# Mutating a minibinder against TsaE

The target is the tRNA threonylcarbamoyladenosine biosynthesis protein TsaE from Gammaproteobacteria.

Target sequence: MLIRDEGQMRWLGASLIAACGSGGVITLSGNLGAGKTTLVRGALESLGVTSGVRSPTYTLIEYYELQPLSVAHLDLYRLADGEELEYLGYRDYLNSSTICLIEWPDRAPGYLDNVGLEVSIDYDIDGRRVKLLANNDWGKRIMASIKPE

Starting design, 75 residues: NKFLDAAKKTVEYYLEKYKDNEDLQEFLEAFLDGIEILQDLIEKDPDNEKEISFHMKEFINAVKVLPELVADANR

Here is the predicted structure of the unmutated complex.
Amino acid sequence: MLIRDEGQMRWLGASLIAACGSGGVITLSGNLGAGKTTLVRGALESLGVTSGVRSPTYTLIEYYELQPLSVAHLDLYRLADGEELEYLGYRDYLNSSTICLIEWPDRAPGYLDNVGLEVSIDYDIDGRRVKLLANNDWGKRIMASIKPE
Amino acid sequence: NKFLDAAKKTVEYYLEKYKDNEDLQEFLEAFLDGIEILQDLIEKDPDNEKEISFHMKEFINAVKVLPELVADANR
């Protein structure tokens, strides 16, 4: 799908999070500036997080305790070794009440379990091209709910 | 590295110039972080070819897309 501006990217984030219904894992792939954090900001704003959403590049994980579902925002850009995720307690966020939004998933090959939806964001002449790949029924339901119009 | 130092100064200039543009700020901060990681790797772990290659590729990509992102910010 084509995303033409930052507002549409925020809308996509809000739509994805609204469709989750339960905890699960969404990965966000794309180069620097592609829109991964803009999408996360849209999702978090829709859940009432008012401002200051930034990628947790140094802390790797930022947790937002929210109702009815919480959000764990991960940025793996600085990850040198996938074992660091184990030490940070990443698995504690793999539960039915927490949505994990993971930027730079390819930095931890083989360490990310239960990925239900993969989001890929590429630069395009007219904005950004977003691809969605569902890996389970949770991901398929999310994709079905964001059909155009 | 002189090339990375120059890029860092350019990014810092745009961070101030576009401080009210939240999405460009996010890109520029990530770009600056990437430059600093790359500088540290080259200085302290120069034999870590995989890490240096990954961060160098992202640096090159960021250099290529920055003009378009700035142009979009000026609309």
């Amino acid at each position: 799908m084509l995303i033409r501006d930052e507002g549409q990217m925020r809308w996509l984030g809000a739509s994805l999070i609204a469709a989750c219904g339960s905890g699960g894992v969404i990965t966000l792939s794309g180069n620097l500036g592609a829109g991964k954090t803009t999408l996360v900001r849209g999702a978090l704003e829709s859940l009432g997080v008012t401002s200051g959403v930034r990628s947790p590049t140094y802390t790797l994980i930022e947790y937002y305790e929210l109702q009815p579902l919480s959000v764990a925002h991960l940025d793996l850009y600085r990850l040198a070794d996938g074992e660091e995720l184990e030490y940070l307690g990443y698995r504690d966020y793999l539960n039915s009440s927490t949505i994990c939004l993971i930027e730079w998933p390819d930095r931890a090959p083989g360490y990310l379990d239960n990925v239900g939806l993969e989001v890929s964001i590429d630069y395009d002449i007219d904005g950004r091209r977003v691809k969605l790949l569902a890996n389970n029924d949770w991901g398929k339901r999310i994709m079905a709910s964001i059909k155009p119009e | 590295n002189k090339f990375l130092d120059a890029a860092k100064k350019t990014v810092e200039y745009y961070l101030e110039k576009y401080k009210d543009n939240e999405d460009l700020q996010e890109f520029l901060e990530a770009f600056l972080d990437g430059i600093e990681i790359l500088q540290d790797l080259i200085e302290k772990d120069p034999d870590n070819e995989k890490e240096i290659s990954f961060h160098m590729k992202e640096f090159i990509n960021a250099v290529k897309v920055l003009p378009e992102l700035v142009a979009d910010a000026n609309r």

All structures and binding effects here are computed, and only experiments could confirm them.

The binder meets TsaE with its second and third helices. On helix 2, D23, E26 and E29 pair with target arginines, while F27 rests against target L32 and G33. On helix 3, F54, H55 and E58 settle around the target loops bearing N31, L32, Y77 and W104.

Every mutation is in the binder. Each variant is compared with its parent, the best design so far.

## D23Q, H55I and E58I

D23 forms salt bridges with target R10 and R41, and H55 hydrogen-bonds to target Y77. E58 hydrogen-bonds to target N31 and the L32 backbone. Does replacing all three improve or worsen binding?

Prediction: It worsens binding greatly. No reliable bound arrangement emerges, and the loss cannot be assigned to any one mutation.

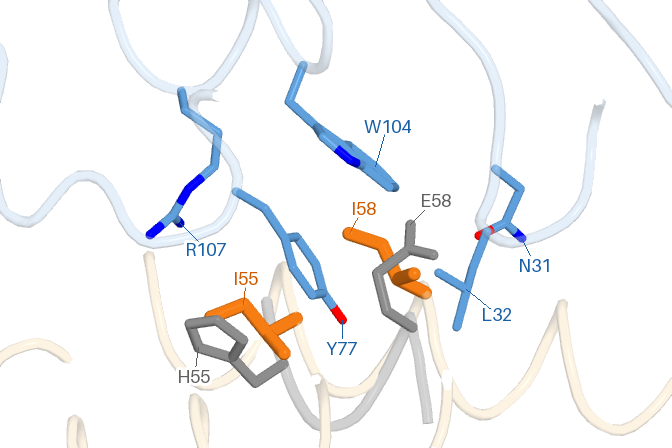
E58I and H55I near target N31, L32 and Y77, with old side chains gray, new ones orange and target residues blue. Dashes in these pictures mark polar contacts in a single prediction; the discussion ignores those that don't recur across predictions.

## E58M

Besides making hydrogen bonds, E58 lies against target W104. True or false: E58M would outperform the parent.

Prediction: False, it would fall far short. The binder cannot be placed with confidence. Methionine has similar reach but no carboxylate, which suggests that the polar tip matters.

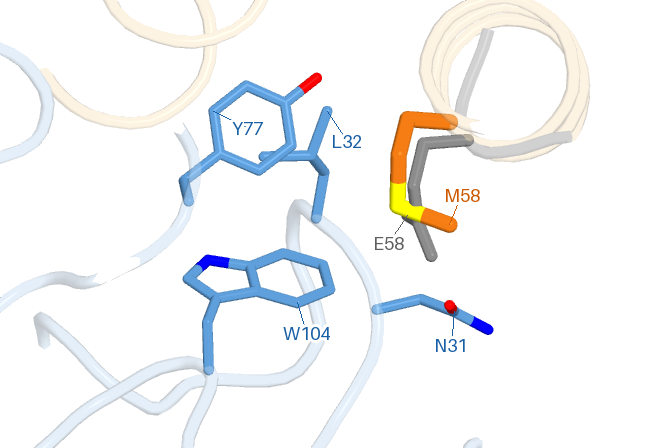
E58M among target N31, L32, Y77 and W104.

## E58Y

Tyrosine puts a ring and a hydroxyl where glutamate meets target N31 and L32. Is binding better afterward, or not?

Prediction: It is much worse, with no dependable placement. Tyrosine can hydrogen-bond, but is probably too bulky to reproduce glutamate's geometry.

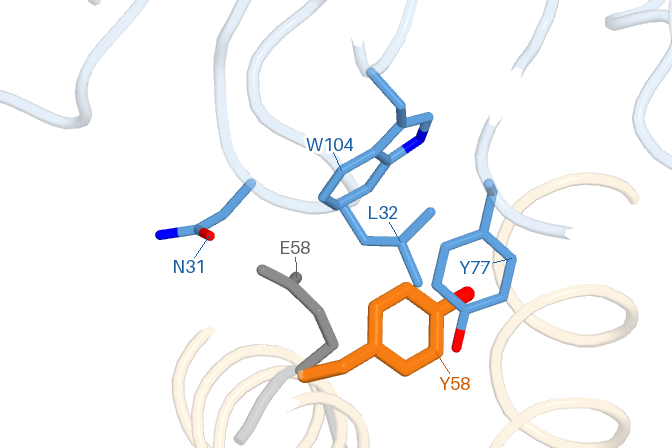
E58Y beside target N31, L32, Y77 and W104.

## K2E and E26S

K2, on helix 1, has no lasting target contact. E26 pairs with target R41 and hydrogen-bonds to target T37 and the S55 backbone. Do these mutations affect binding at all?

Prediction: Not really, so the parent stays. S26 hydrogen-bonds to target R41, perhaps offsetting the lost contacts, and E2 remains unengaged.

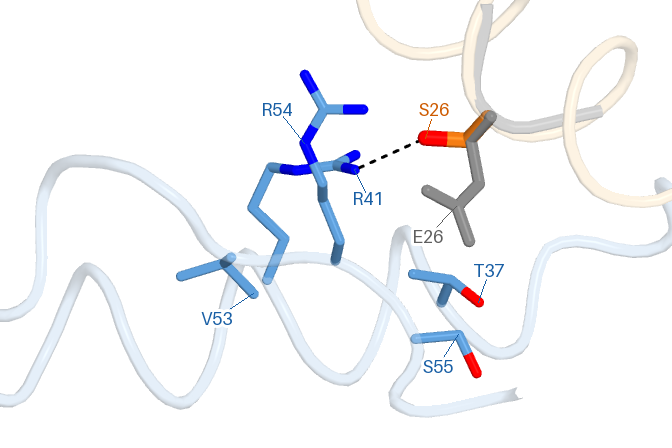
E26S with target T37, R41 and S55.

## G34E and E58F

G34, on helix 2, grazes target Y77, while E58 bonds to the target's N31 loop. With G34E and E58F, would the binder lose grip?

Prediction: Yes, its grip would loosen sharply. Its position becomes uncertain. Phenylalanine cannot supply glutamate's hydrogen bonds, though crowding at position 34 could also contribute.

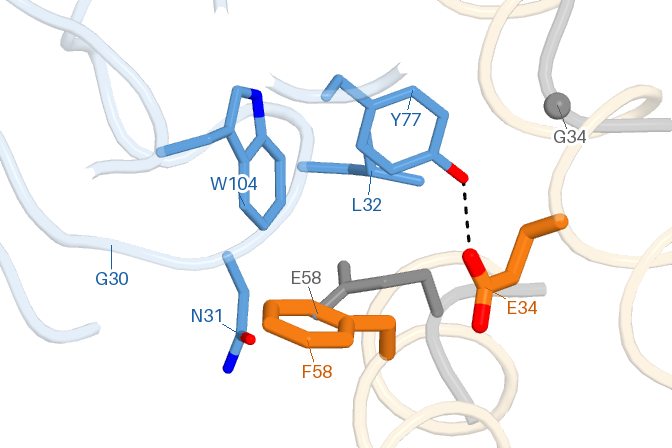
E58F and G34E near target N31, L32 and Y77.

## F27H and E58S

F27 and E58 both touch target L32, from different helices. Were the binder to carry histidine and serine there, how would it fare?

Prediction: Likely worse than the parent. Without a trustworthy structure the cause is unclear, but serine may be too short to reach the loop, and histidine offers less hydrophobic surface.

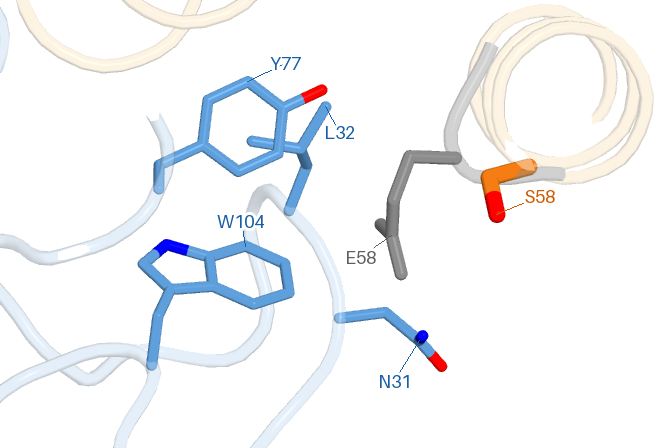
E58S, laid onto the parent's pose, with target N31, L32 and W104.

## D23N

D23 pairs with target R10 and R41 but also sits near the negatively charged target E6. Does asparagine improve or worsen binding?

Prediction: Neither, and the starting design remains the parent. N23 hydrogen-bonds to target E6 and R41. Relief from repulsion may balance the lost salt bridges.

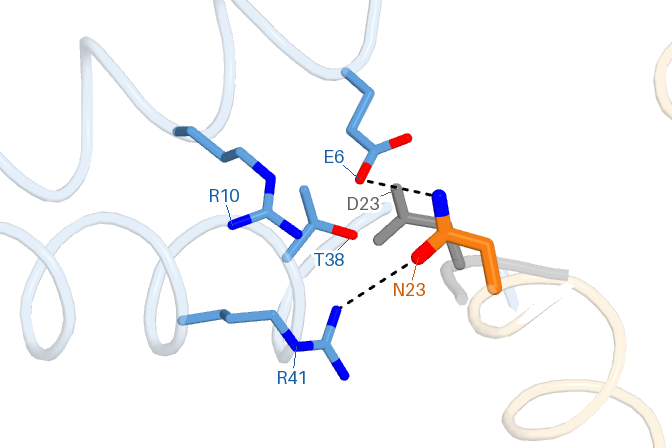
D23N among target E6, R10, T38 and R41.

## D72R

D72, near the end of helix 3, has no consistent partner on the target. True or false: D72R would outperform the parent.

Prediction: True, by a wide margin, and it becomes the parent. R72 hydrogen-bonds to the backbone of target D124 and I125. Its long side chain probably reaches carbonyls that aspartate cannot use, outweighing repulsion from target R128. Elsewhere, binder E36 and I37 gain contact with target Y58, while binder F27 leaves target L32.

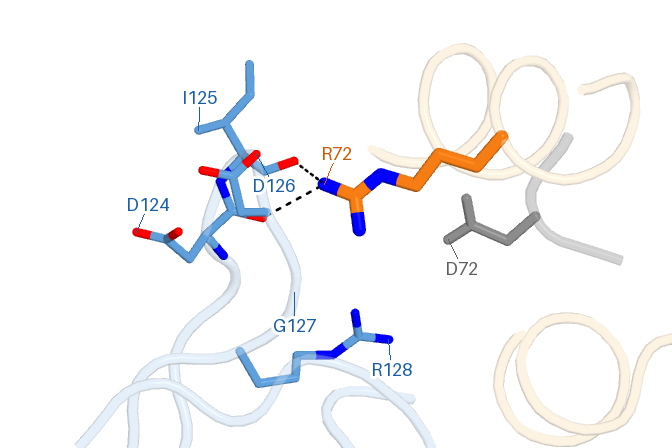
D72R beside target D124, I125 and R128.

## E26S and R72K

E26 now hydrogen-bonds to target T38, and R72 holds the target backbone at D124 and I125. Is binding better with serine and lysine, or not?

Prediction: It is worse. S26 bonds to target R41, but K72 only brushes target R4 and G127. Since E26S appeared harmless earlier, lysine is the likelier cause, suggesting that positive charge alone is insufficient.

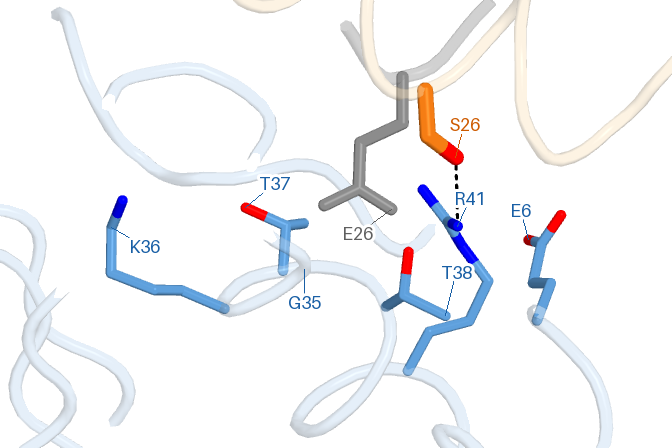
E26S near target E6, T38 and R41.

## N61I, V65A and R72I

Along helix 3, N61 touches target N31, V65 leans on target Y123, and R72 bonds to the target's I125 loop. Do these three mutations do anything to binding?

Prediction: Yes, they weaken it severely. I61 still meets target N31, but A65 scarcely reaches target Y123 and I72 has no stable partner. Lost packing and lost hydrogen bonds plausibly add up.

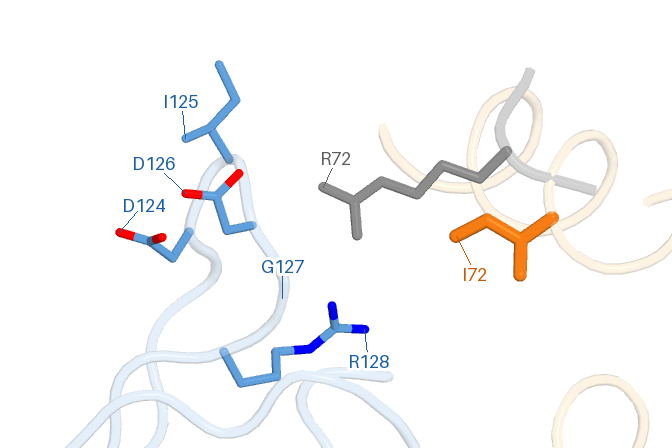
R72I with target D124, I125 and R128.

## E26S and N61H

E26 bonds to target T38, while N61 simply rests against target N31. If this variant were made, would it lose grip?

Prediction: No, its grip would tighten, and both mutations carry forward. S26 hydrogen-bonds to target E6. H61 hydrogen-bonds to target N31 and also touches target Y123. A polar ring seems suited to bridging those two residues, and serine removes a negative charge near E6, but neither effect is isolated.

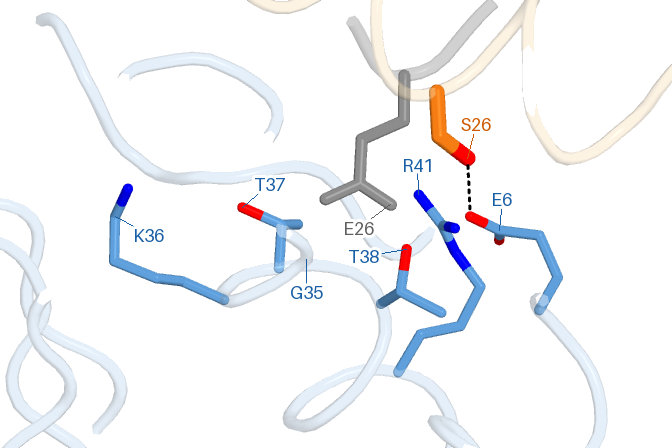
E26S beside target E6, T37 and T38.

## E51I and E58A

E51, on helix 3, touches target A80 and pairs with target R107. E58 nestles among target N31, L32, Y77 and W104. With both acids replaced, how would the binder fare?

Prediction: Likely far worse than the parent, with no convincing bound structure. Earlier variants make E58A the main suspect, as alanine removes the side-chain hydrogen bonds and much of the bulk.

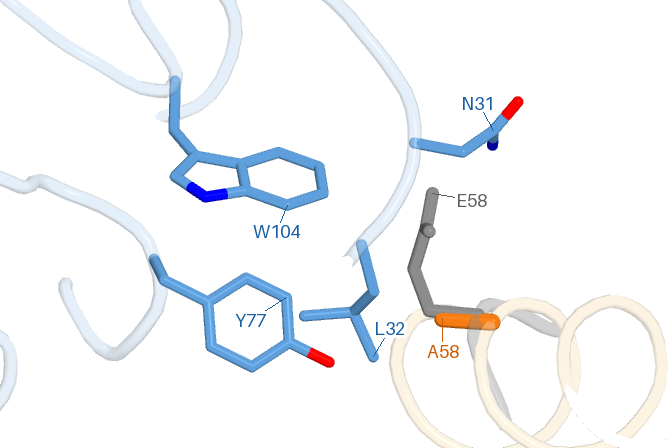
E58A, laid onto the parent's pose, among target N31, L32, Y77 and W104.

## R72V

R72 lies along target I125 and bonds to the backbone there and at D124. Does valine improve or worsen binding?

Prediction: It worsens it. V72 makes no sustained contact. This single mutation supports the value of a long hydrogen-bond donor here.

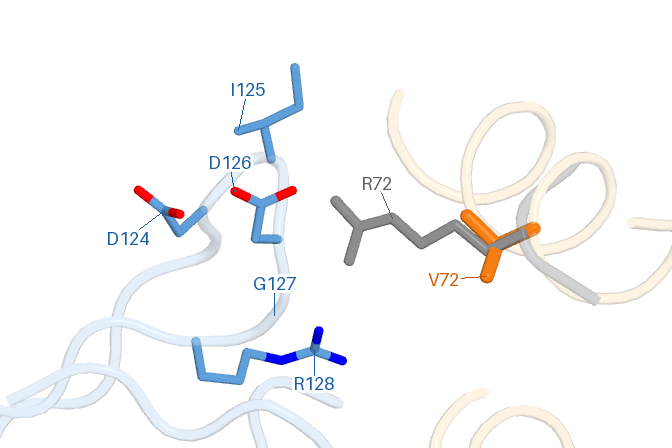
R72V near target D124, I125 and R128.

## I37V and H55E

I37, on helix 2, fits against target Y58, Y77 and R78, and H55 bonds to the same Y77. True or false: this variant would outperform the parent.

Prediction: False, it would underperform badly. Its placement is unresolved. Both mutations may strip packing from Y77, and E55 adds negative charge near binder E58.

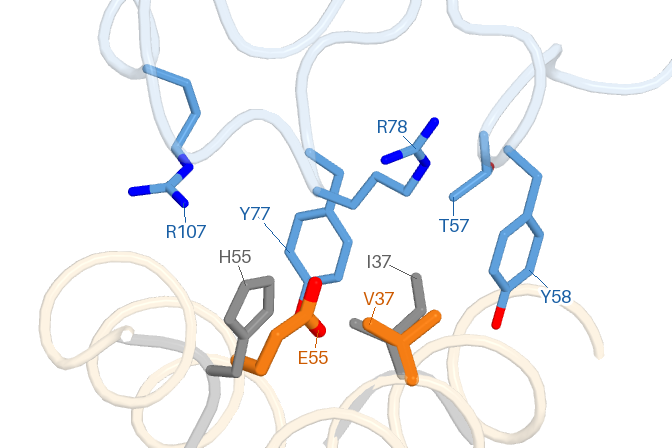
I37V and H55E, laid onto the parent's pose, with target Y58, Y77 and R78.

## E29D, E58D and L69M

E29 now has no regular target partner, E58 holds the target's N31 loop, and L69, on helix 3, skims target Y123 and R128. Is binding better after these mutations, or not?

Prediction: It is far worse, and the binder shifts. D29 pairs with target R54 and M69 meets target G33. D58 hydrogen-bonds to target Y77 instead of N31 and L32, suggesting that aspartate has the charge but lacks the reach.

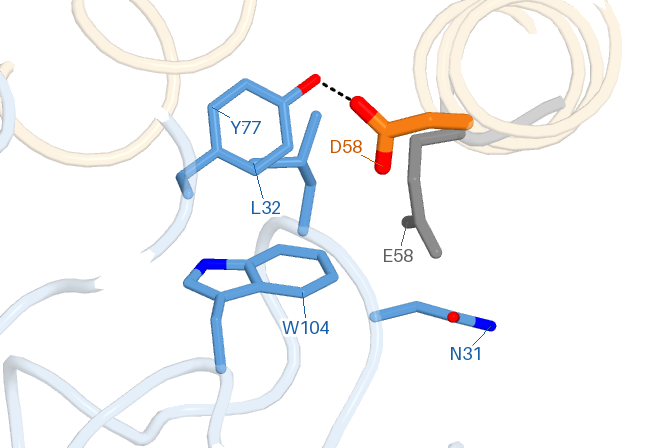
E58D among target N31, L32, Y77 and W104.

## E29W, G34M and H55Y

E29 is unengaged, G34 lightly touches target L32 and Y77, and H55 hydrogen-bonds to that tyrosine. Does enlarging all three affect binding?

Prediction: Yes, it weakens binding greatly. W29 finds no partner, M34 meets target Y77, and Y55 bonds to target R107 and the Y77 backbone. Binder E22, D23 and S26 lose contacts with target E6. The added bulk may displace helix 2, but the mixed gains and losses do not clearly explain so large a drop.

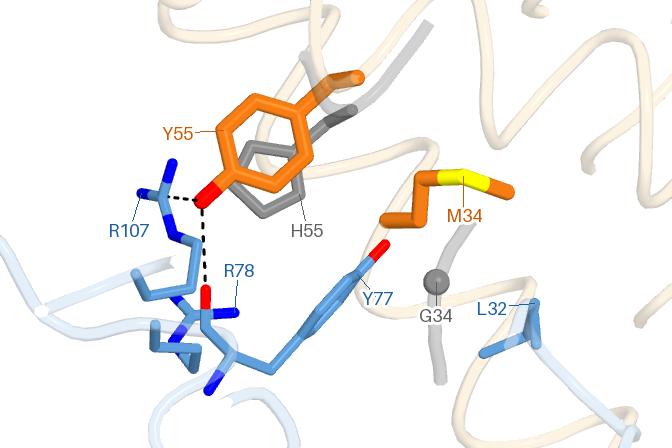
H55Y and G34M near target L32, Y77 and R107.

## E51I, F59I and L69E

E51 pairs with target R107, F59 on helix 3 has no persistent target contact, and L69 just reaches target Y123 and R128. Would this variant lose grip?

Prediction: No, its grip would tighten, and all three mutations are kept. E69 lies against target Y123 and forms a salt bridge with target R128, a plausible source of the gain, though untested alone. I51 and I59 make only glancing contacts. Binder R72 switches its hydrogen bonding to the backbone of target R4.

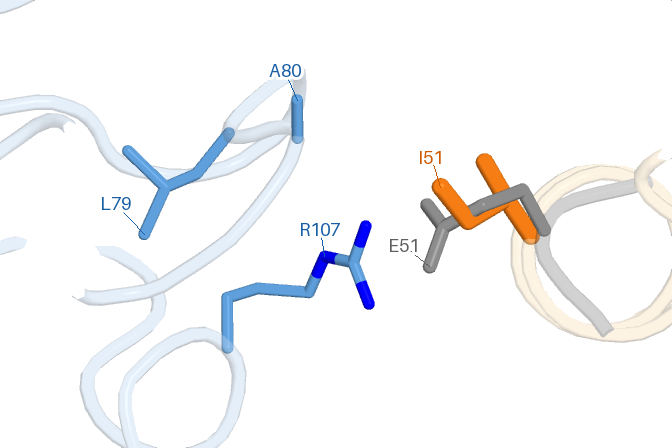
E51I beside target L79, A80 and R107.

## What the target wants

The best design carries E26S, E51I, F59I, N61H, L69E and D72R. It is predicted to bind far better than the start, with a confidently modelled interface.

Final sequence: NKFLDAAKKTVEYYLEKYKDNEDLQSFLEAFLDGIEILQDLIEKDPDNEKIISFHMKEIIHAVKVLPEEVARANR

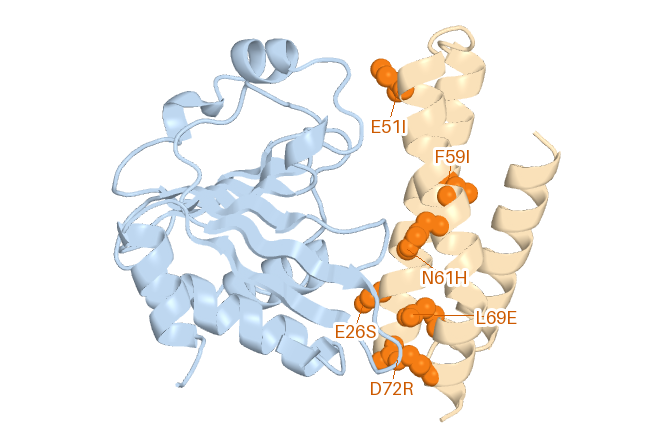
The final complex, with the target pale blue, the binder pale orange and side chains that differ from the start as orange spheres.

The predictions favor an interface centered on helix 3, with glutamate at binder position 58 bonding to target N31 and the L32 backbone. Around it, binder I37, F54 and H55 cover target Y77. They also favor arginine at position 72, within reach of exposed target backbone.

With less certainty, because these arrive in combinations, they favor histidine at 61, glutamate at 69 facing target R128, and serine at 26. Binder V65 keeps a hydrophobic contact with target Y123, and position 23 tolerates asparagine in the starting design.

The predictions argue against replacing E58, even with aspartate, and against shortening R72. They also discourage the combinations that trim or enlarge the binder side chains around target Y77.